Nanobody changes against a DOMON-like domain-containing protein from Chloroflexota

A tryptophan on a helix was the most distinctive residue of the site, which also included glutamates on the strands and a loop with adjacent arginines. The target was a DOMON-like domain-containing protein from Chloroflexota, possibly a single domain of it. All structures and binding outcomes were computed predictions, not laboratory measurements.

Target sequence: MTKQTFSLVPFPATNLPDITVRGNISRQDNSVSLHYEVCGNIETIQFPESSITASRKDELWTATCFEFFLAIKDQPQYWEFNMSPSGDWNVFVMDAYRRVGFRAETKISRLPFDFKKHSHEYSLDVLANLNPIIPADRNIQIGIAAIVQSTDGQETYWALAHPAQQADFHLQEGFIITL

Starting nanobody: QVQLVESGGGLVQAGGSLRLSCAASGRSFKVNVFGWFRQAPGKEREIVGAIIESRNSTYYADSVRGRVTISRDYAQNTVYLQMNSLKPEDTAVYYCAADYSVKDDEYTKPDGYKYWGQGTQVTVSS

Co-folded model of the target and the binder:
């Protein structure tokens, strides 16, 4: 599948960090490959420290956290994928907006990704095998987001789109990429 | 960083009605449970009711069952507590609370909630 590039848009706030969050996404062999890169004044961003042993954890979004959401087109059920710079992760399934039926998706037991520091940017590369949850012949809608915590304690909310008057990553109107 | 702000409290006559509002912001789109609590002078903070998003359900304490309704407006990101047939014993400071998870039946206890509003006073006169 052809890679689709994106730039995340911050929900309006008074003290937005001077950064960009960009990347690309593709689907091949019913796996999603997703790349994020964070550039700019990245020294103002607080990144969780690496875990000694990466594991499935709850509430990773209480710190800087990379996320993507997916649903089969026109279906209310959707999944949330959380990737921490620490290496920790989780996958949740909801039966409908917002968080109806919220529970861990136990059919996904691995989520390989790397978070790397470079001289002028941070990057995250995740490979998500969808076979346990999504038929290979079904189109999916994708939302891409991040919660960015600054060193001064402020949080900002970054997504492909912000269709509501407040930040809300769970609105499927924001799942604007089709794979 | 979930922020909760209650409003709508005040003085009301017994038998009257009042609607409390809890405006939510920040990471509120991650919240799974909202609770309404109250605390009368000299008493412990007690549950009034809760919305549990993951269960698509509501809970009401026996002391208020049939007299209160909790509802959610996603567009305004607000949780409401409609109280009817108010009694003098409903006089209390009312608090909105929220948490990201539901752990068994801990949604009925104050310790089950990470985020709290400042409270709004409801006074029911006889």

Numbering ran sequentially along each chain, not by an antibody scheme. In the starting model, binder R27 of CDR1 lay against target W61, T62, I147 and Y157 and formed a salt bridge with E155. Binder F29 sat among target R98, Y157 and the A167 to F169 loop, while binder K30 ran past target W61 to pair with E67 and E80. In CDR3, binder Y100 rested on target E59 and W61, and binder K114 paired with that same E59.

Round 1. With G26R in CDR1 and Y100R in CDR3, the nanobody was expected to be a much weaker binder than the start. Binder G26 had only grazed target Y157, whereas Y100 had covered target E59 and W61. The variant could not be placed reliably, so crowding at 26 and loss of the aromatic ring were only possible causes. The start remained the running best.

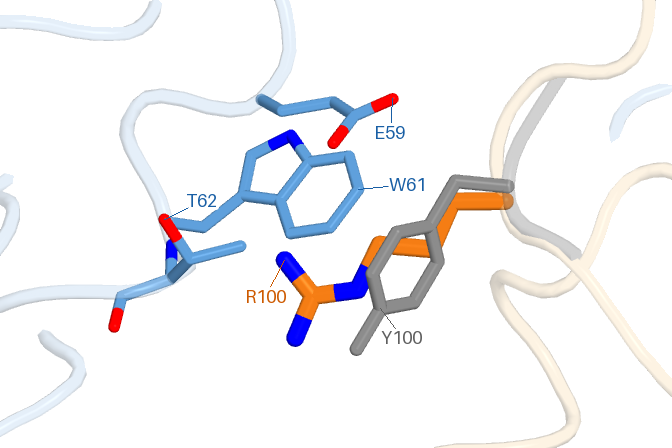
Y100R with the variant laid onto the earlier pose, showing the old side chain in gray, the new one in orange and target E59, W61 and T62 in blue. These views use one predicted model apiece and draw its polar contacts as dashes; the discussion ignores those that don't recur across predictions.

Round 2. The neighbouring changes G26F and R27G gave what was expected to be a far weaker binder, and were dropped. Glycine removed the side chain that had spanned target W61 to E155, and the pose shifted until both new residues met target R98. Binder S28 moved onto target Y157 and F169, while binder F29 left target R98, A167 and D168 for W61.

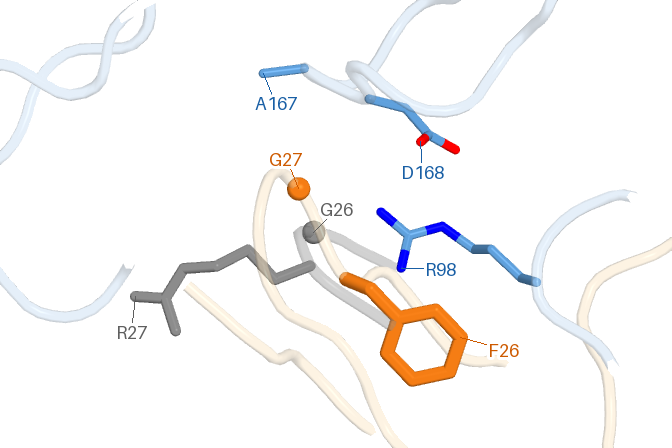
G26F and R27G near target R98, A167 and D168, with the old binder laid onto the new pose.

Round 3. N32F in CDR1 and K114L in CDR3 were expected to make a weaker binder. Binder N32 had made little contact, and the phenylalanine now reached target M94, R98, F102 and H170. However, leucine gave up the salt bridge to target E59, and binder F29 and N77 lost contacts with target R98. The added packing apparently did not cover these losses, and neither change was kept.

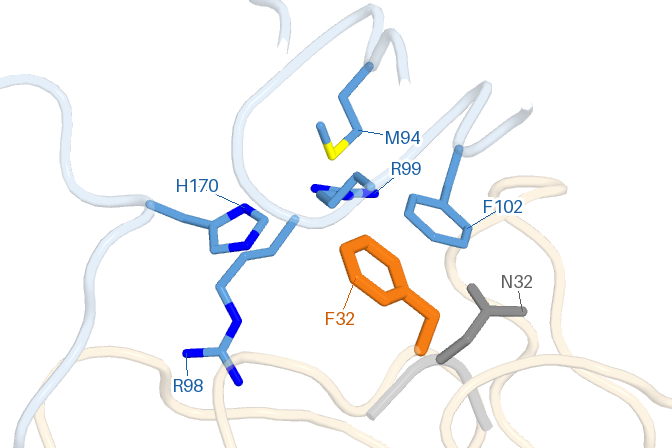
N32F among target M94, R98, F102 and H170.

Round 4. After K30Y in CDR1 and E53F in CDR2, a weaker binder was expected. The tyrosine touched target W61 and I147 and hydrogen-bonded to E67, but being neutral it could not replace the lysine's salt bridges. Binder position 53, previously in light contact, took over a backbone hydrogen bond to target G101 from binder S54. Lost charge pairing was a plausible cause, though not isolated, and the start stayed in place.

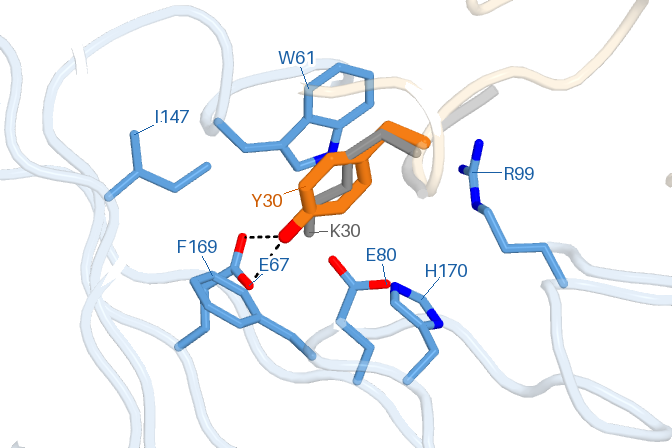
K30Y beside target W61, E67, E80 and I147.

Round 5. The CDR1 pair G26Y and V31S was expected to yield a much weaker binder and was discarded. The original residues had merely brushed target Y157 and R99, respectively, and no dependable pose emerged, so contacts did not explain the result. Glycine may have allowed a loop shape that tyrosine disfavoured.

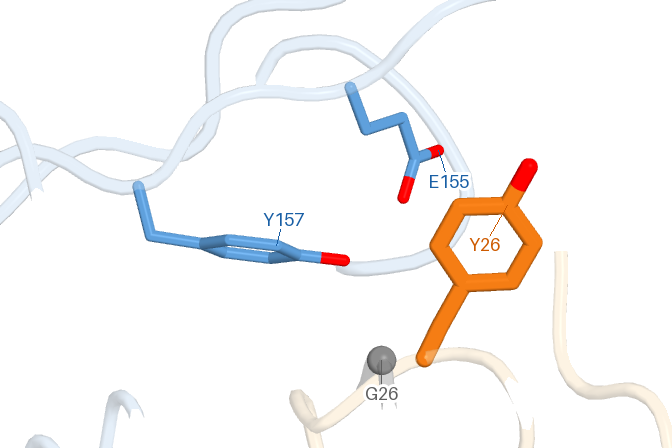
G26Y near target E155 and Y157.

Round 6. K30Y was next combined with S101F in CDR3, and the expectation was a far weaker binder than the start, which was retained. The lysine that had paired with target E67 and E80 was again removed, and a bulky ring replaced a serine at the edge of target E59. With the docking uncertain, their effects could not be separated.

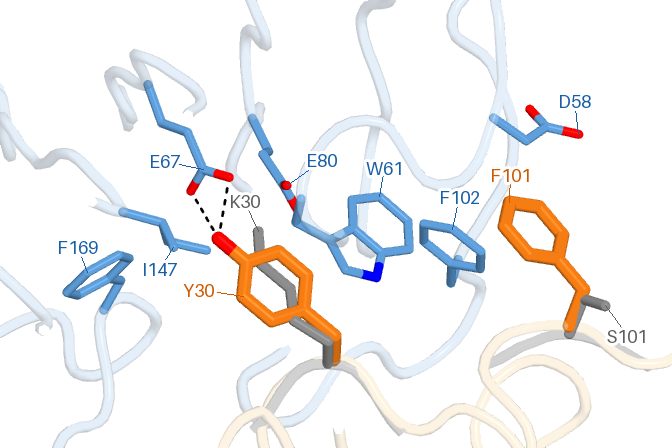
K30Y and S101F with target D58, W61, E67 and E80.

Round 7. A design carrying R27K and E53N was expected to be a stronger binder. The lysine preserved the salt bridge to target E155 and the packing on I147 and Y157, and hydrogen-bonded to the W61 backbone. Where binder E53 had hardly engaged, asparagine bonded to the backbone of target R98 and G101 and leaned on R99. Binder F29 lost target Y157, and binder S54 lost its bond to target G101. Either change could have supplied the gain, and both entered the new running best.

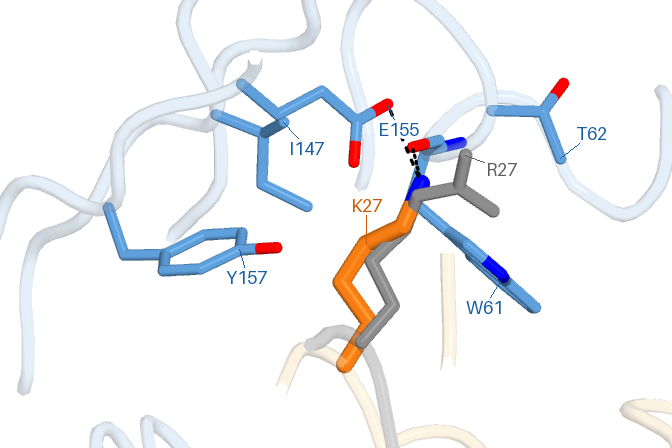
R27K among target W61, T62, I147, E155 and Y157.

Round 8. G26E and F29L were expected to produce a much weaker binder than the round 7 design, and were set aside. Binder G26 had only skirted the target, but F29 had nestled among target R98, A167, D168, F169 and H170. Leucine may have filled that space less well than a flat ring, although there was no trustworthy pose to confirm it.

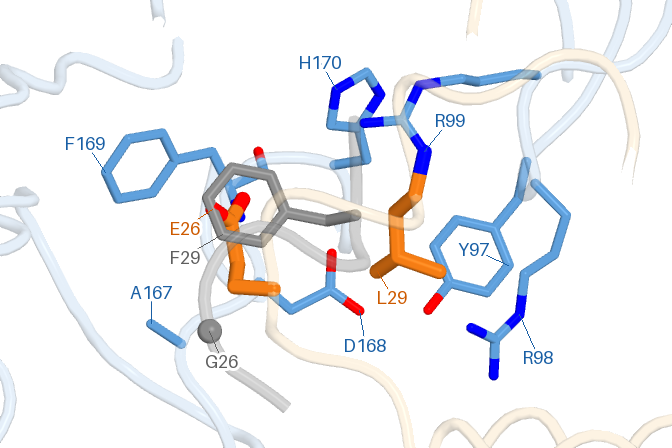
G26E and F29L with target R98, A167, D168, F169 and H170.

Round 9. F29Y with K30L was expected to be a far weaker binder, leaving the running best unchanged. The tyrosine retained target A167, D168 and H170 but lost R98 and F169. The leucine still touched target W61 and held the backbone bond to R99, yet offered no charge to E67 and E80. This fitted a need for positive charge at binder position 30, though the added hydroxyl at 29 may also have mattered.

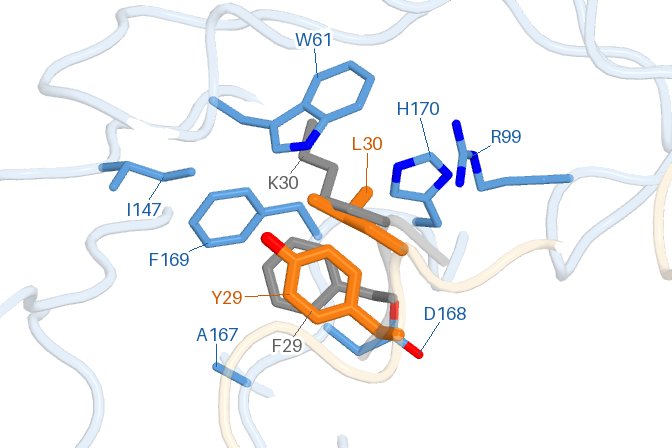
F29Y and K30L beside target W61, R99, A167, D168 and H170.

Round 10. The reversal K27R, made together with S54N in CDR2, was expected to give a weaker binder. Arginine kept the salt bridge to target E155 but lacked lysine's hydrogen bond to the W61 backbone. Binder N54 stayed against target F102 and gained a backbone bond to G101, while binder F29 lost target H170 and binder N53 lost its packing on target R99. Neither change was carried forward.

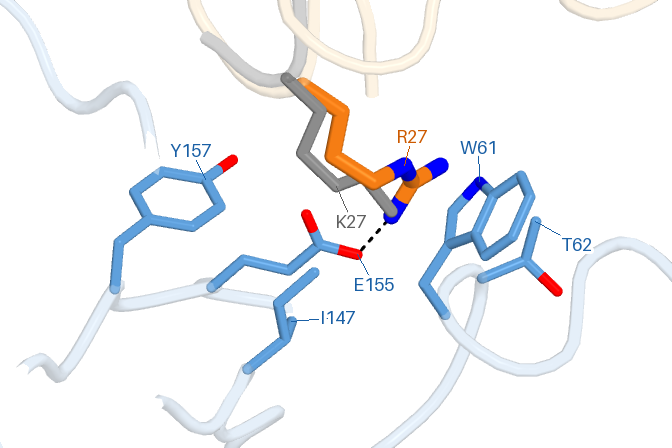
K27R with target W61, T62, I147, E155 and Y157.

Round 11. With S54P and Y100I, a much weaker binder was expected, and the round 7 design stood. Binder S54 had rested on target F102, and binder Y100 on target E59, W61 and T62. The new complex was too uncertain to read. Proline may have constrained CDR2, or branched isoleucine may have matched the tryptophan less well than tyrosine had.

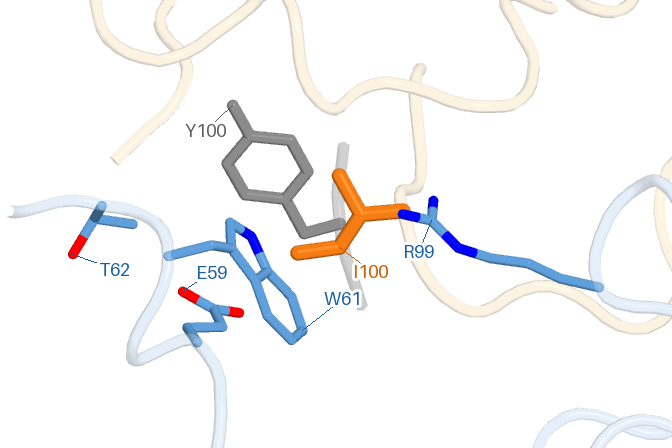
Y100I near target E59, W61, T62 and R99.

Round 12. K27N and the reversal N53E were expected to make a stronger binder, which became the running best. Binder N27 gave up the salt bridge to target E155 and the packing on I147, but kept the hydrogen bond to the W61 backbone, stayed against Y157 and added a backbone bond to it. Binder E53 returned to glancing contact, and binder S54 regained its bond to target G101. Binder F29 recovered target Y157, and binder Q1 settled on target E155. The shorter polar side chain may have let CDR1 seat more closely.

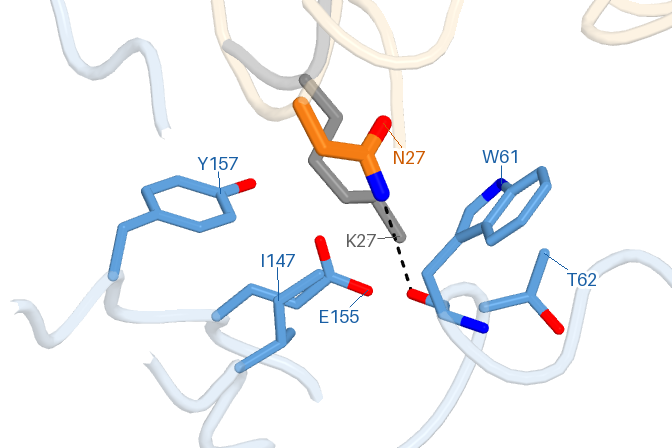
K27N among target W61, T62, I147, E155 and Y157.

Round 13. The design with G26V and N32W was expected to be a far weaker binder than that of round 12, and was not kept. Binder G26 had lightly touched target Y157, and binder N32 target R99 and F102. Added bulk might have distorted CDR1, but no reliable placement was available to show this.

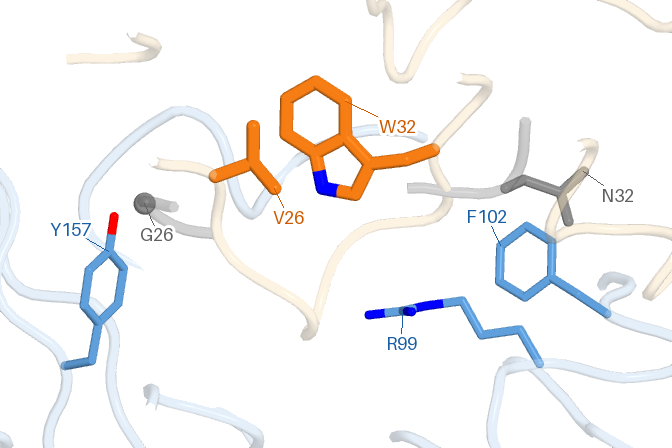
G26V and N32W with target R99, F102 and Y157.

Round 14. D99E and K114R, both in CDR3, were expected to leave binding about the same. Each preserved its charge and its role: binder E99 still sat near the like charge of target E59, and binder R114 still formed a salt bridge with it. The running best kept D99 and K114.

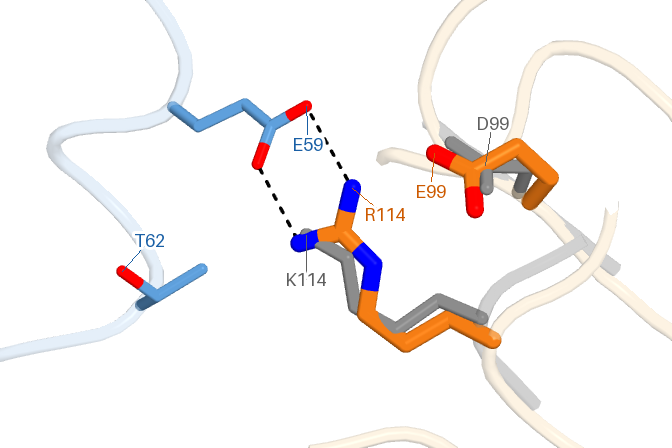
D99E and K114R beside target E59 and T62.

Round 15. G26F paired with N32Q was expected to give a much weaker binder, and was rejected. Both original residues had been marginal contacts, and the variant had no settled pose to explain the drop. Since glutamine was a modest change, suspicion fell mainly on the loss of glycine.

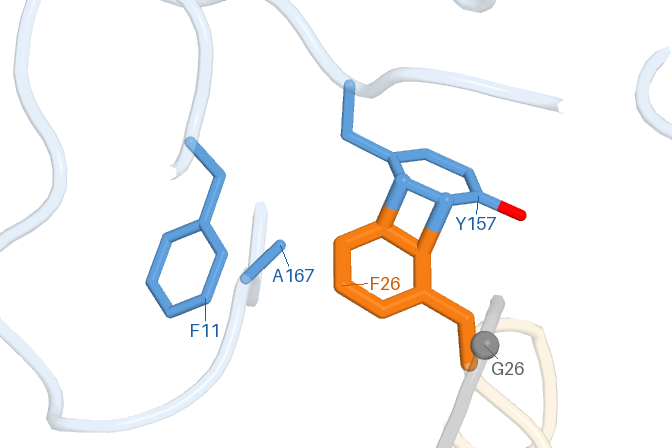
G26F near target F11, Y157 and A167.

The overall best was the round 12 design: QVQLVESGGGLVQAGGSLRLSCAASGNSFKVNVFGWFRQAPGKEREIVGAIIESRNSTYYADSVRGRVTISRDYAQNTVYLQMNSLKPEDTAVYYCAADYSVKDDEYTKPDGYKYWGQGTQVTVSS

It was expected to be a far stronger binder than the start. Because position 53 had returned to glutamate, R27N was the only net change and accounted for that predicted gain.

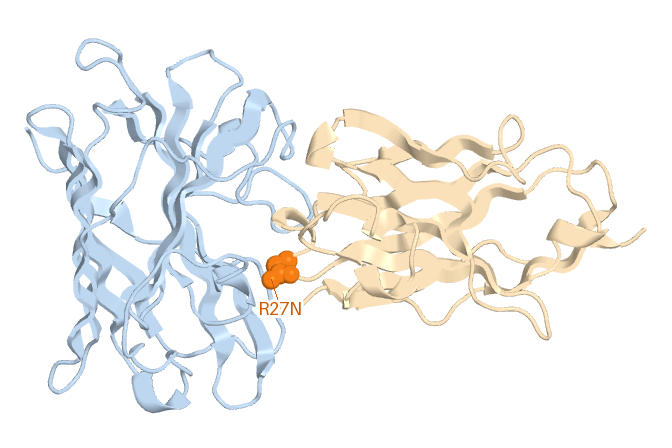
The whole final complex, with the target in pale blue, the binder in pale orange and the R27N side chain as orange spheres.

Overall, the predictions favoured an interface carried by CDR1. At binder position 27 they preferred a short, neutral asparagine, hydrogen-bonded to target W61 and Y157, over an arginine paired with E155. They also favoured phenylalanine at 29 against target R98 and the A167 to H170 loop, and lysine at 30 lying along target W61 to reach E67 and E80. Support came from aromatic binder Y100 on target W61, a positive side chain at 114 facing target E59, and a CDR2 backbone bond to target G101.

The predictions disfavoured designs that neutralised binder K30 or K114, replaced F29 or Y100, or enlarged N32. Every design lacking G26 was expected to be a much weaker binder, although that glycine scarcely met the target. These changes were always made in pairs, so the cautions remained inferences about the individual positions.